# Changing a nanobody against an acyl carrier protein

A phenylalanine near the N-terminus of this Bacillota acyl carrier protein is the only aromatic target residue that the starting nanobody touches. Around it, helices and loops offer a mix of hydrophobic, polar and charged groups. Every structure and outcome here is a prediction, with no affinity measurement behind it.

Target sequence: MQDVFDQVSRIVARILRVEESRVRPDSRFKQDLGADSINLVEIAMAIEQEFDITLEDEEVANITTVDAAVSYILRRT

Starting nanobody: QVQLVESGGGSVQAGGSLRLSCVASGDTLGVSVIGWFRQAPGKEREGVAALWIVSGYTYYADSVKGRFTVSLDNAKNTVYLQMNSLKPEDTALYYCAAADPNISRPLDPSQYAYWGQGTQVTVSA

Folding the sequences together gives this model.
Amino acid sequence: MQDVFDQVSRIVARILRVEESRVRPDSRFKQDLGADSINLVEIAMAIEQEFDITLEDEEVANITTVDAAVSYILRRT
Amino acid sequence: QVQLVESGGGSVQAGGSLRLSCVASGDTLGVSVIGWFRQAPGKEREGVAALWIVSGYTYYADSVKGRFTVSLDNAKNTVYLQMNSLKPEDTALYYCAAADPNISRPLDPSQYAYWGQGTQVTVSA
């Protein structure tokens, strides 16, 4: 379970160019970590590849925090 | 529907310790955060601590940091609040609460969907 959080944090840190230690479960991609629309697409694609899942647009639109992304991944794997 | 049941409350003298338990049951699959809150008579409910179940991250109100510790026992589906060095101002009805993913203000009661009935903690001077 924590492995998924660590993996997502690493992806987010790499794409957003932030220190991995700054990524928290309550971090919001846009407001806290500074993601723009392009960054969100890049993160989504990286998650799809890492976890071998498909991210549905409607459900992704409701994912605003890192913990929400991790929870979504756990439900699909 | 998630049911939360708190226990472990009681009376203790200042400087003492208590451990509260929060047992979750029902449809807990979507629950990602457990928070502890408290409400003293005549005051608004305030956040005390939060735990993210998957990551293990914790967050504490400044007033309890260093004295209170939240922990999880996955095998028992139970979250604990260890309260040390208790003060009279810690006297309150303590609640556990559960939230789906996406909370960004872990000590904000409005972000929590499920609530227990509360357990009383009384700290005498």
């Amino acid at each position: 379970m924590q492995d998924v959080f660590d993996q997502v944090s690493r992806i987010v840190a790499r794409i957003l160019r932030v220190e991995e230690s700054r990524v928290r479960p309550d971090s919001r991609f846009k407001q806290d970590l500074g993601a723009d629309s392009i960054n969100l697409v890049e993160i989504a694609m990286a998650i799809e590849q890492e976890f071998d899942i498909t991210l549905e647009d409607e459900e992704v639109a409701n994912i605003t925090t890192v913990d929400a992304a991790v929870s979504y991944i756990l439900r699909r794997t | 529907q998630v049911q939360l049941v708190e226990s472990g409350g009681g009376s203790v003298q200042a400087g003492g310790s208590l451990r509260l338990s929060c047992v979750a049951s029902g449809d807990t699959l979507g629950v990602s955060v457990i928070g502890w809150f408290r409400q003293a008579p005549g005051k608004e409910r305030e956040g005390v601590a939060a735990l993210w179940i998957v990551s293990g991250y914790t967050y504490y109100a400044d007033s309890v940091k260093g004295r209170f510790t939240v922990s999880l026992d996955n095998a028992k589906n139970t979250v604990y609040l260890q309260m040390n060095s208790l003060k009279p101002e810690d006297t309150a009805l303590y609640y556990c609460a559960a939230a789906d993913p996406n909370i960004s203000r872990p000590l904000d009661p409005s972000q929590y969907a499920y609530w227990g009935q509360g357990t009383q903690v009384t700290v005498s001077a």

Residues are numbered sequentially along each chain, without an antibody numbering scheme. Initially, the nanobody's CDR2 loop covers target Phe5 and Pro25, CDR1 hydrogen-bonds to target Asp67, and CDR3 reaches target Arg28 and the loop from Asn62 to Thr65. Each variant is built on the best design so far and compared with it.

## 1. Position 30

The first variant has tryptophan in place of Gly30, a CDR1 residue with no stable target contact. Predicted affinity rises sharply, and the change is kept. Trp30 lies against target Ser71, Tyr72 and Arg75. Its broad ring probably covers helix surface that glycine, lacking a side chain, leaves exposed.

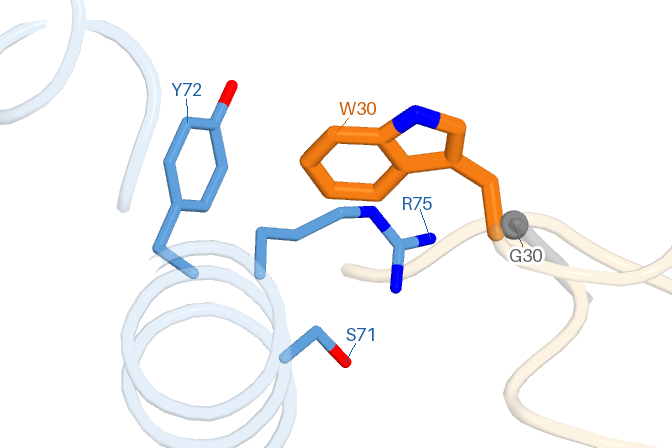
Tryptophan (orange) in place of Gly30 (gray), with target Ser71, Tyr72 and Arg75 (blue). Only one of the repeated predictions is pictured each time, with dashes for its possible hydrogen bonds; some don't hold up in repeat predictions, and the text doesn't count them.

## 2. Positions 29, 52 and 101

Threonine goes in place of Leu29, isoleucine in place of Trp52 and tyrosine in place of Pro101. On the target, Leu29 touches Arg75; Trp52 touches Pro25, Asp26 and Asp67; and Pro101 touches Ala68 and Ser71. The combination is predicted to impair binding severely, and no reliable complex emerges. Losing a wide aromatic face or a loop-stiffening proline could matter, but the effects cannot be separated.

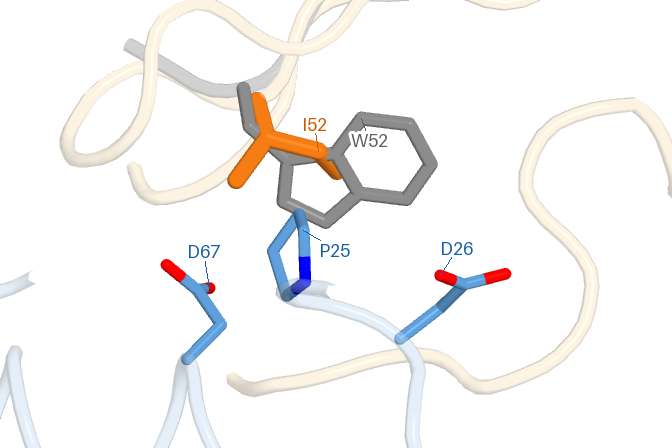
Isoleucine in place of Trp52, overlaid on the earlier pose, with target Pro25, Asp26 and Asp67.

## 3. Position 103

Alanine stands in place of Ile103, a CDR3 residue that only grazes target Asp26 and Thr65. This is expected to hurt binding badly. Ala103 grazes the same pair, while Pro101 gains a backbone hydrogen bond to target Thr65 and contact with Asp67. In CDR1, Leu29 leaves target Arg75, and Trp30 leaves Ser71 and Tyr72. The nanobody may settle differently, though these shifts do not clearly explain the loss.

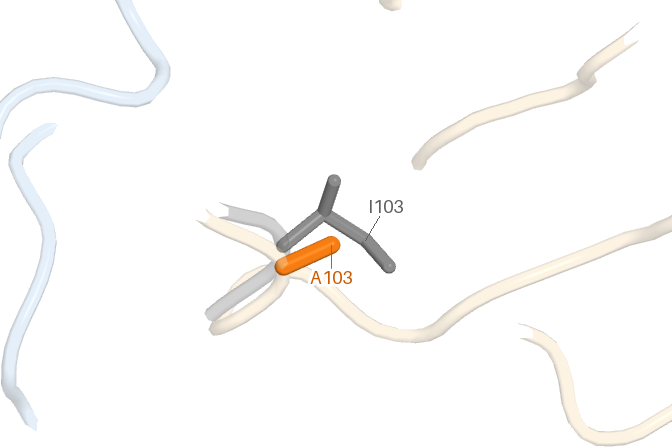
Alanine in place of Ile103, with no target residue close enough to draw.

## 4. Position 59

This variant carries phenylalanine in place of Tyr59, a CDR2 residue that just brushes target Arg24. Predicted affinity falls. Phe59 brushes the same arginine, so the contacts leave the cost of removing the hydroxyl unexplained.

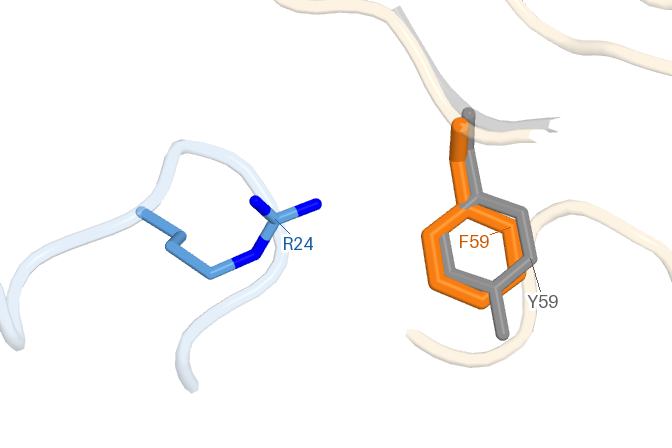
Phenylalanine in place of Tyr59, with target Arg24.

## 5. Position 57

Leucine goes in place of Tyr57, which rests on target Phe5, Arg24 and Pro25 from CDR2. The change is predicted to diminish binding greatly, leaving the nanobody's placement uncertain. A flat aromatic ring pairs well with phenylalanine, proline and arginine, and branched leucine probably cannot span the same surface.

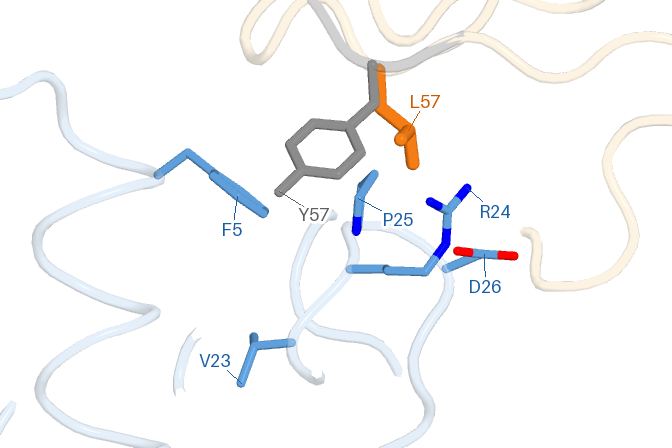
Leucine in place of Tyr57, overlaid on the earlier pose, with target Phe5, Arg24 and Pro25.

## 6. Position 104

Here arginine sits in place of Ser104, a CDR3 residue touching target Arg28. Predicted affinity falls steeply, and no dependable binding geometry is found. A long, positive side chain may crowd and repel the target arginine, despite the aspartates nearby.

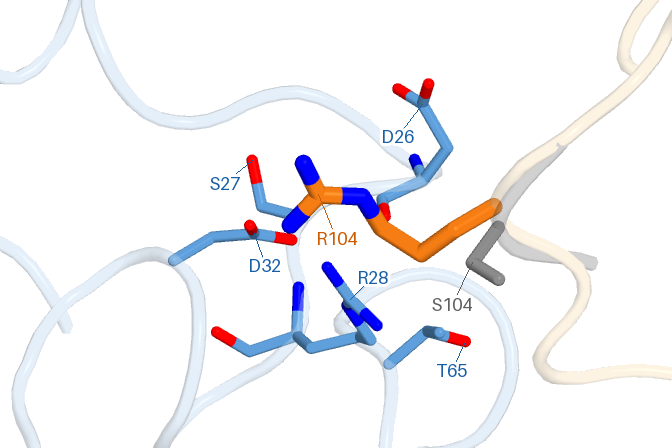
Arginine in place of Ser104, overlaid on the earlier pose, with target Asp26, Arg28 and Asp32.

## 7. Position 32

The change is glycine in place of Ser32, the CDR1 residue hydrogen-bonded to target Asp67. It is expected to hurt binding a great deal, and the modelled complex becomes unreliable. Glycine has no hydroxyl to offer the carboxylate and may also loosen the loop.

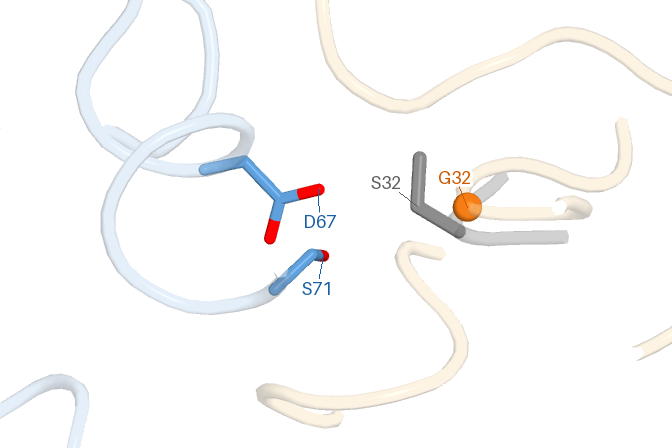
Glycine in place of Ser32, with target Asp67 and Ser71.

## 8. Positions 30, 55 and 101

This variant combines glutamate in place of Trp30, valine in place of Ser55 and tyrosine in place of Pro101. Trp30 covers target Ser71, Tyr72 and Arg75, Ser55 meets target Phe5, and Pro101 meets target Ala68 and Ser71. Together they are predicted to impair binding heavily, with no trustworthy pose. Glutamate could in principle pair with target Arg75, but it sacrifices the ring that helped in variant 1. Either other change may also contribute.

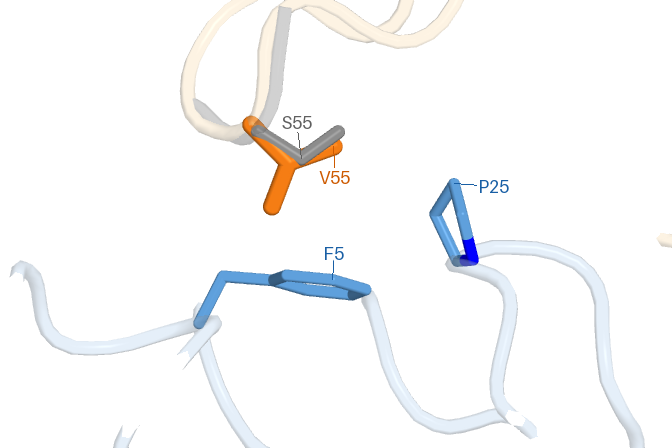
Valine in place of Ser55, overlaid on the earlier pose, with target Phe5 and Pro25.

## 9. Positions 32, 57 and 103

Glutamate goes in place of Ser32, phenylalanine in place of Tyr57 and leucine in place of Ile103. On the target, Ser32 bonds to Asp67; Tyr57 covers Phe5, Arg24 and Pro25; and Ile103 skims Asp26 and Thr65. Predicted affinity falls a long way, and the pose is unresolved. Repulsion between Glu32 and target Asp67 is plausible, although the two conservative changes are not tested alone.

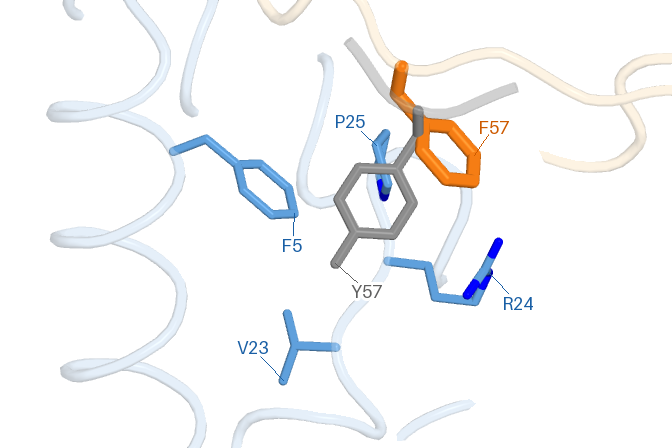
Phenylalanine in place of Tyr57, with target Phe5, Val23, Arg24 and Pro25.

## 10. Positions 55, 102 and 103

The changes are phenylalanine in place of Ser55, serine in place of Asn102 and tryptophan in place of Ile103. Ser55 touches target Phe5, and Ile103 skims target Asp26 and Thr65. Asn102 hydrogen-bonds to the backbone of target Asn62, Thr64 and Thr65, and to both threonine side chains. The set is predicted to diminish binding drastically and yields no credible complex. Serine probably cannot reproduce the amide's network, and the two new rings may crowd the interface.

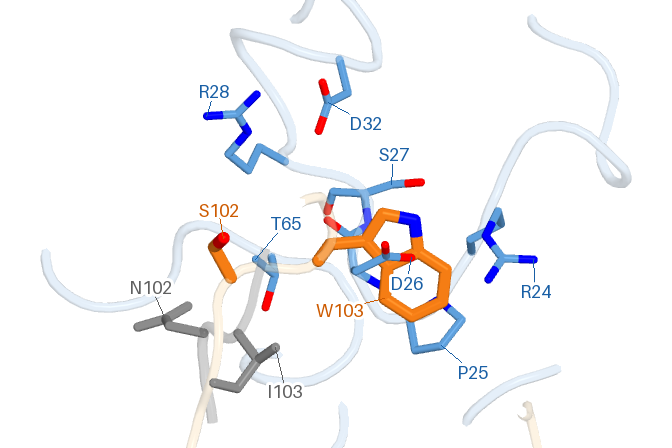
Serine in place of Asn102 and tryptophan in place of Ile103, overlaid on the earlier pose, with target Asp26, Arg28 and Thr65.

## 11. Position 29

Tryptophan stands in place of Leu29, which leans on target Arg75 from CDR1. This is expected to hurt binding. Trp29 hardly reaches that arginine, Trp30 loses target Ser71 and Tyr72, and Val54 loses target Val70. A second bulky ring seems to disturb the seating of its neighbours.

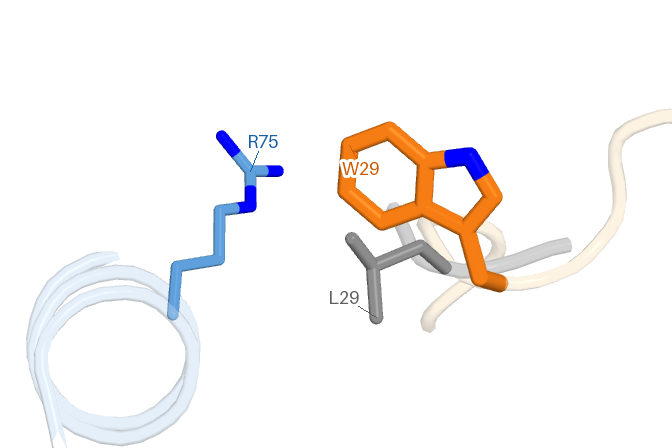
Tryptophan in place of Leu29, with target Arg75.

## 12. Position 104

This variant has histidine in place of Ser104, beside target Arg28. It is predicted to improve binding and becomes the best design so far. His104 keeps the packing against Arg28 and adds a hydrogen bond to it. Histidine is compact, mostly uncharged and able to accept a hydrogen bond, which may explain why it suits a position where arginine does not.

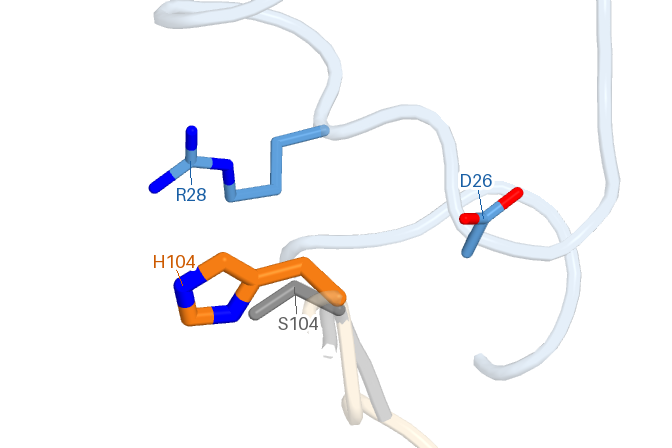
Histidine in place of Ser104, with target Asp26 and Arg28.

## 13. Position 103

Alanine goes in place of Ile103, now alongside His104. The isoleucine still only skims target Asp26 and Thr65. Predicted affinity falls sharply. As in variant 3, Ala103 stays marginal, Pro101 gains contacts with target Thr65 and Asp67, and Leu29 and Trp30 lose the same helix contacts. Histidine next door does not offset the change.

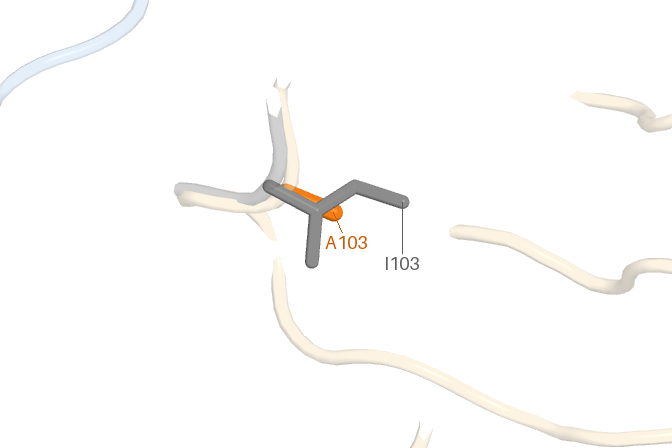
Alanine in place of Ile103, with no target residue near enough to show.

## 14. Positions 33, 99 and 103

This variant joins leucine in place of Val33, glycine in place of Ala99 and alanine in place of Ile103. Val33 grazes target Asp67, Ala99 has no lasting target contact, and Ile103 grazes target Asp26 and Thr65. The combination is predicted to boost binding, and all three changes are carried forward.

Leu33 and Gly99 make no sustained target contact, and Ala103 remains marginal. Elsewhere, Ser32 gains a hydrogen bond to target Ser71, and the Pro101 backbone bonds to target Thr65 and the Ala68 backbone. Trp30 loses target Ser71 and Tyr72, and Asn102 loses its bond to the Thr65 side chain. Since Ala103 alone is predicted to hurt, one or both companion changes probably reshape the loops in a way that compensates.

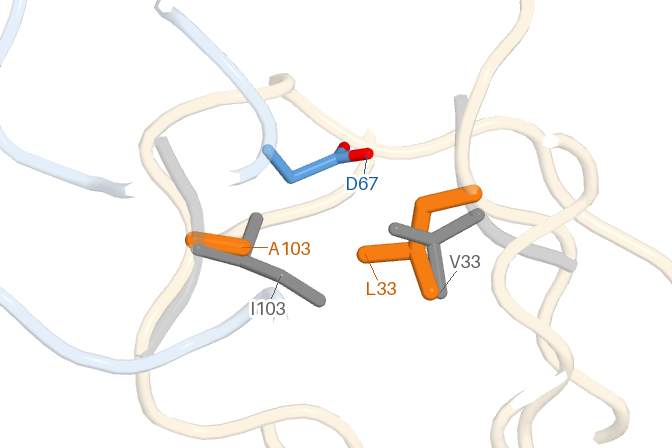
Alanine in place of Ile103 and leucine in place of Val33, with target Asp67.

## 15. Positions 52, 56 and 104

Threonine goes in place of Trp52, glutamine in place of Gly56 and tryptophan in place of His104. Trp52 covers target Pro25, Asp26 and Asp67, Gly56 has no regular contact, and His104 bonds to target Arg28. The variant is expected to hurt binding severely and cannot be placed with confidence. As in variant 2, losing Trp52 is a suspect, but the larger residues at 56 and 104 could also be responsible.

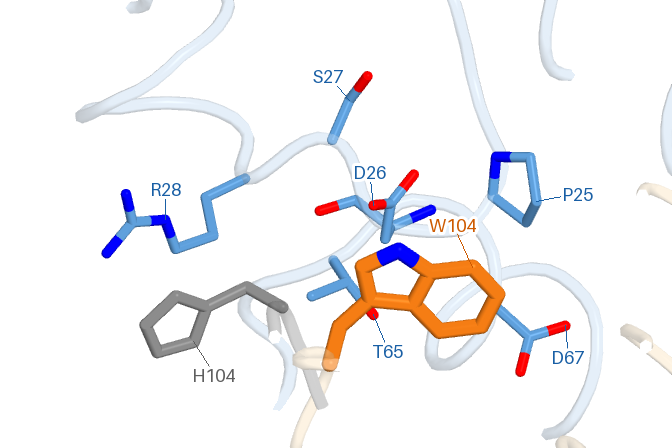
Tryptophan in place of His104, overlaid on the earlier pose, with target Asp26, Arg28 and Thr65.

## 16. Position 55

Glutamine sits in place of Ser55, which touches target Phe5 and now hydrogen-bonds through its backbone to target Gln2. Predicted affinity falls markedly. Gln55 touches target Phe5 and Pro25, but the Gln2 bond disappears. Ser32 also loses its bond to target Ser71, and Val54 leaves target Val70 and Leu74. The longer side chain probably pushes CDR2 out of position.

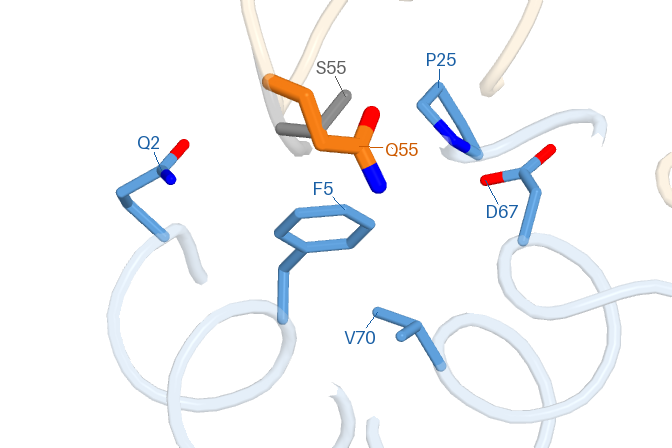
Glutamine in place of Ser55, with target Gln2, Phe5 and Pro25.

## The resulting design

Variant 14 is the best overall, with a confidently modelled interface and much stronger predicted binding than the start. Its changed residues are Trp30, Leu33, Gly99, Ala103 and His104.

Final nanobody: QVQLVESGGGSVQAGGSLRLSCVASGDTLWVSLIGWFRQAPGKEREGVAALWIVSGYTYYADSVKGRFTVSLDNAKNTVYLQMNSLKPEDTALYYCAAGDPNAHRPLDPSQYAYWGQGTQVTVSA

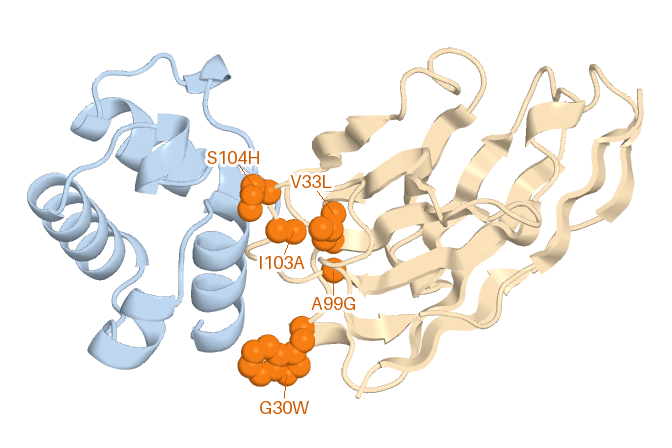
The final complex, with the target pale blue, the nanobody pale orange and side chains that differ from the start as orange spheres.

## What the predictions favor

The predictions favor aromatic cover: nanobody Tyr57 over target Phe5, Arg24 and Pro25, and Trp30 against target Arg75. Nanobody Trp52 spans target Pro25, Asp26 and Asp67, though it is never changed alone. Aliphatic side chains complete the packing, with Leu29 on target Arg75 and Val54 on target Met1, Val70 and Leu74.

Polar target groups appear to want compact partners. Nanobody Ser32 supplies a hydroxyl for target Asp67 and Ser71, and His104 a hydrogen-bonding ring for target Arg28. Asn102 and the Pro101 backbone hold the target stretch from Asn62 to Ala68, although neither is tested in isolation.

On the nanobody, the predictions argue against extra bulk at 29 or 55, arginine at 104, and removing the hydroxyl at 32 or 59. Alanine at 103 is disfavored alone and favored only in company with Leu33 and Gly99, so even residues with little target contact need judging in context.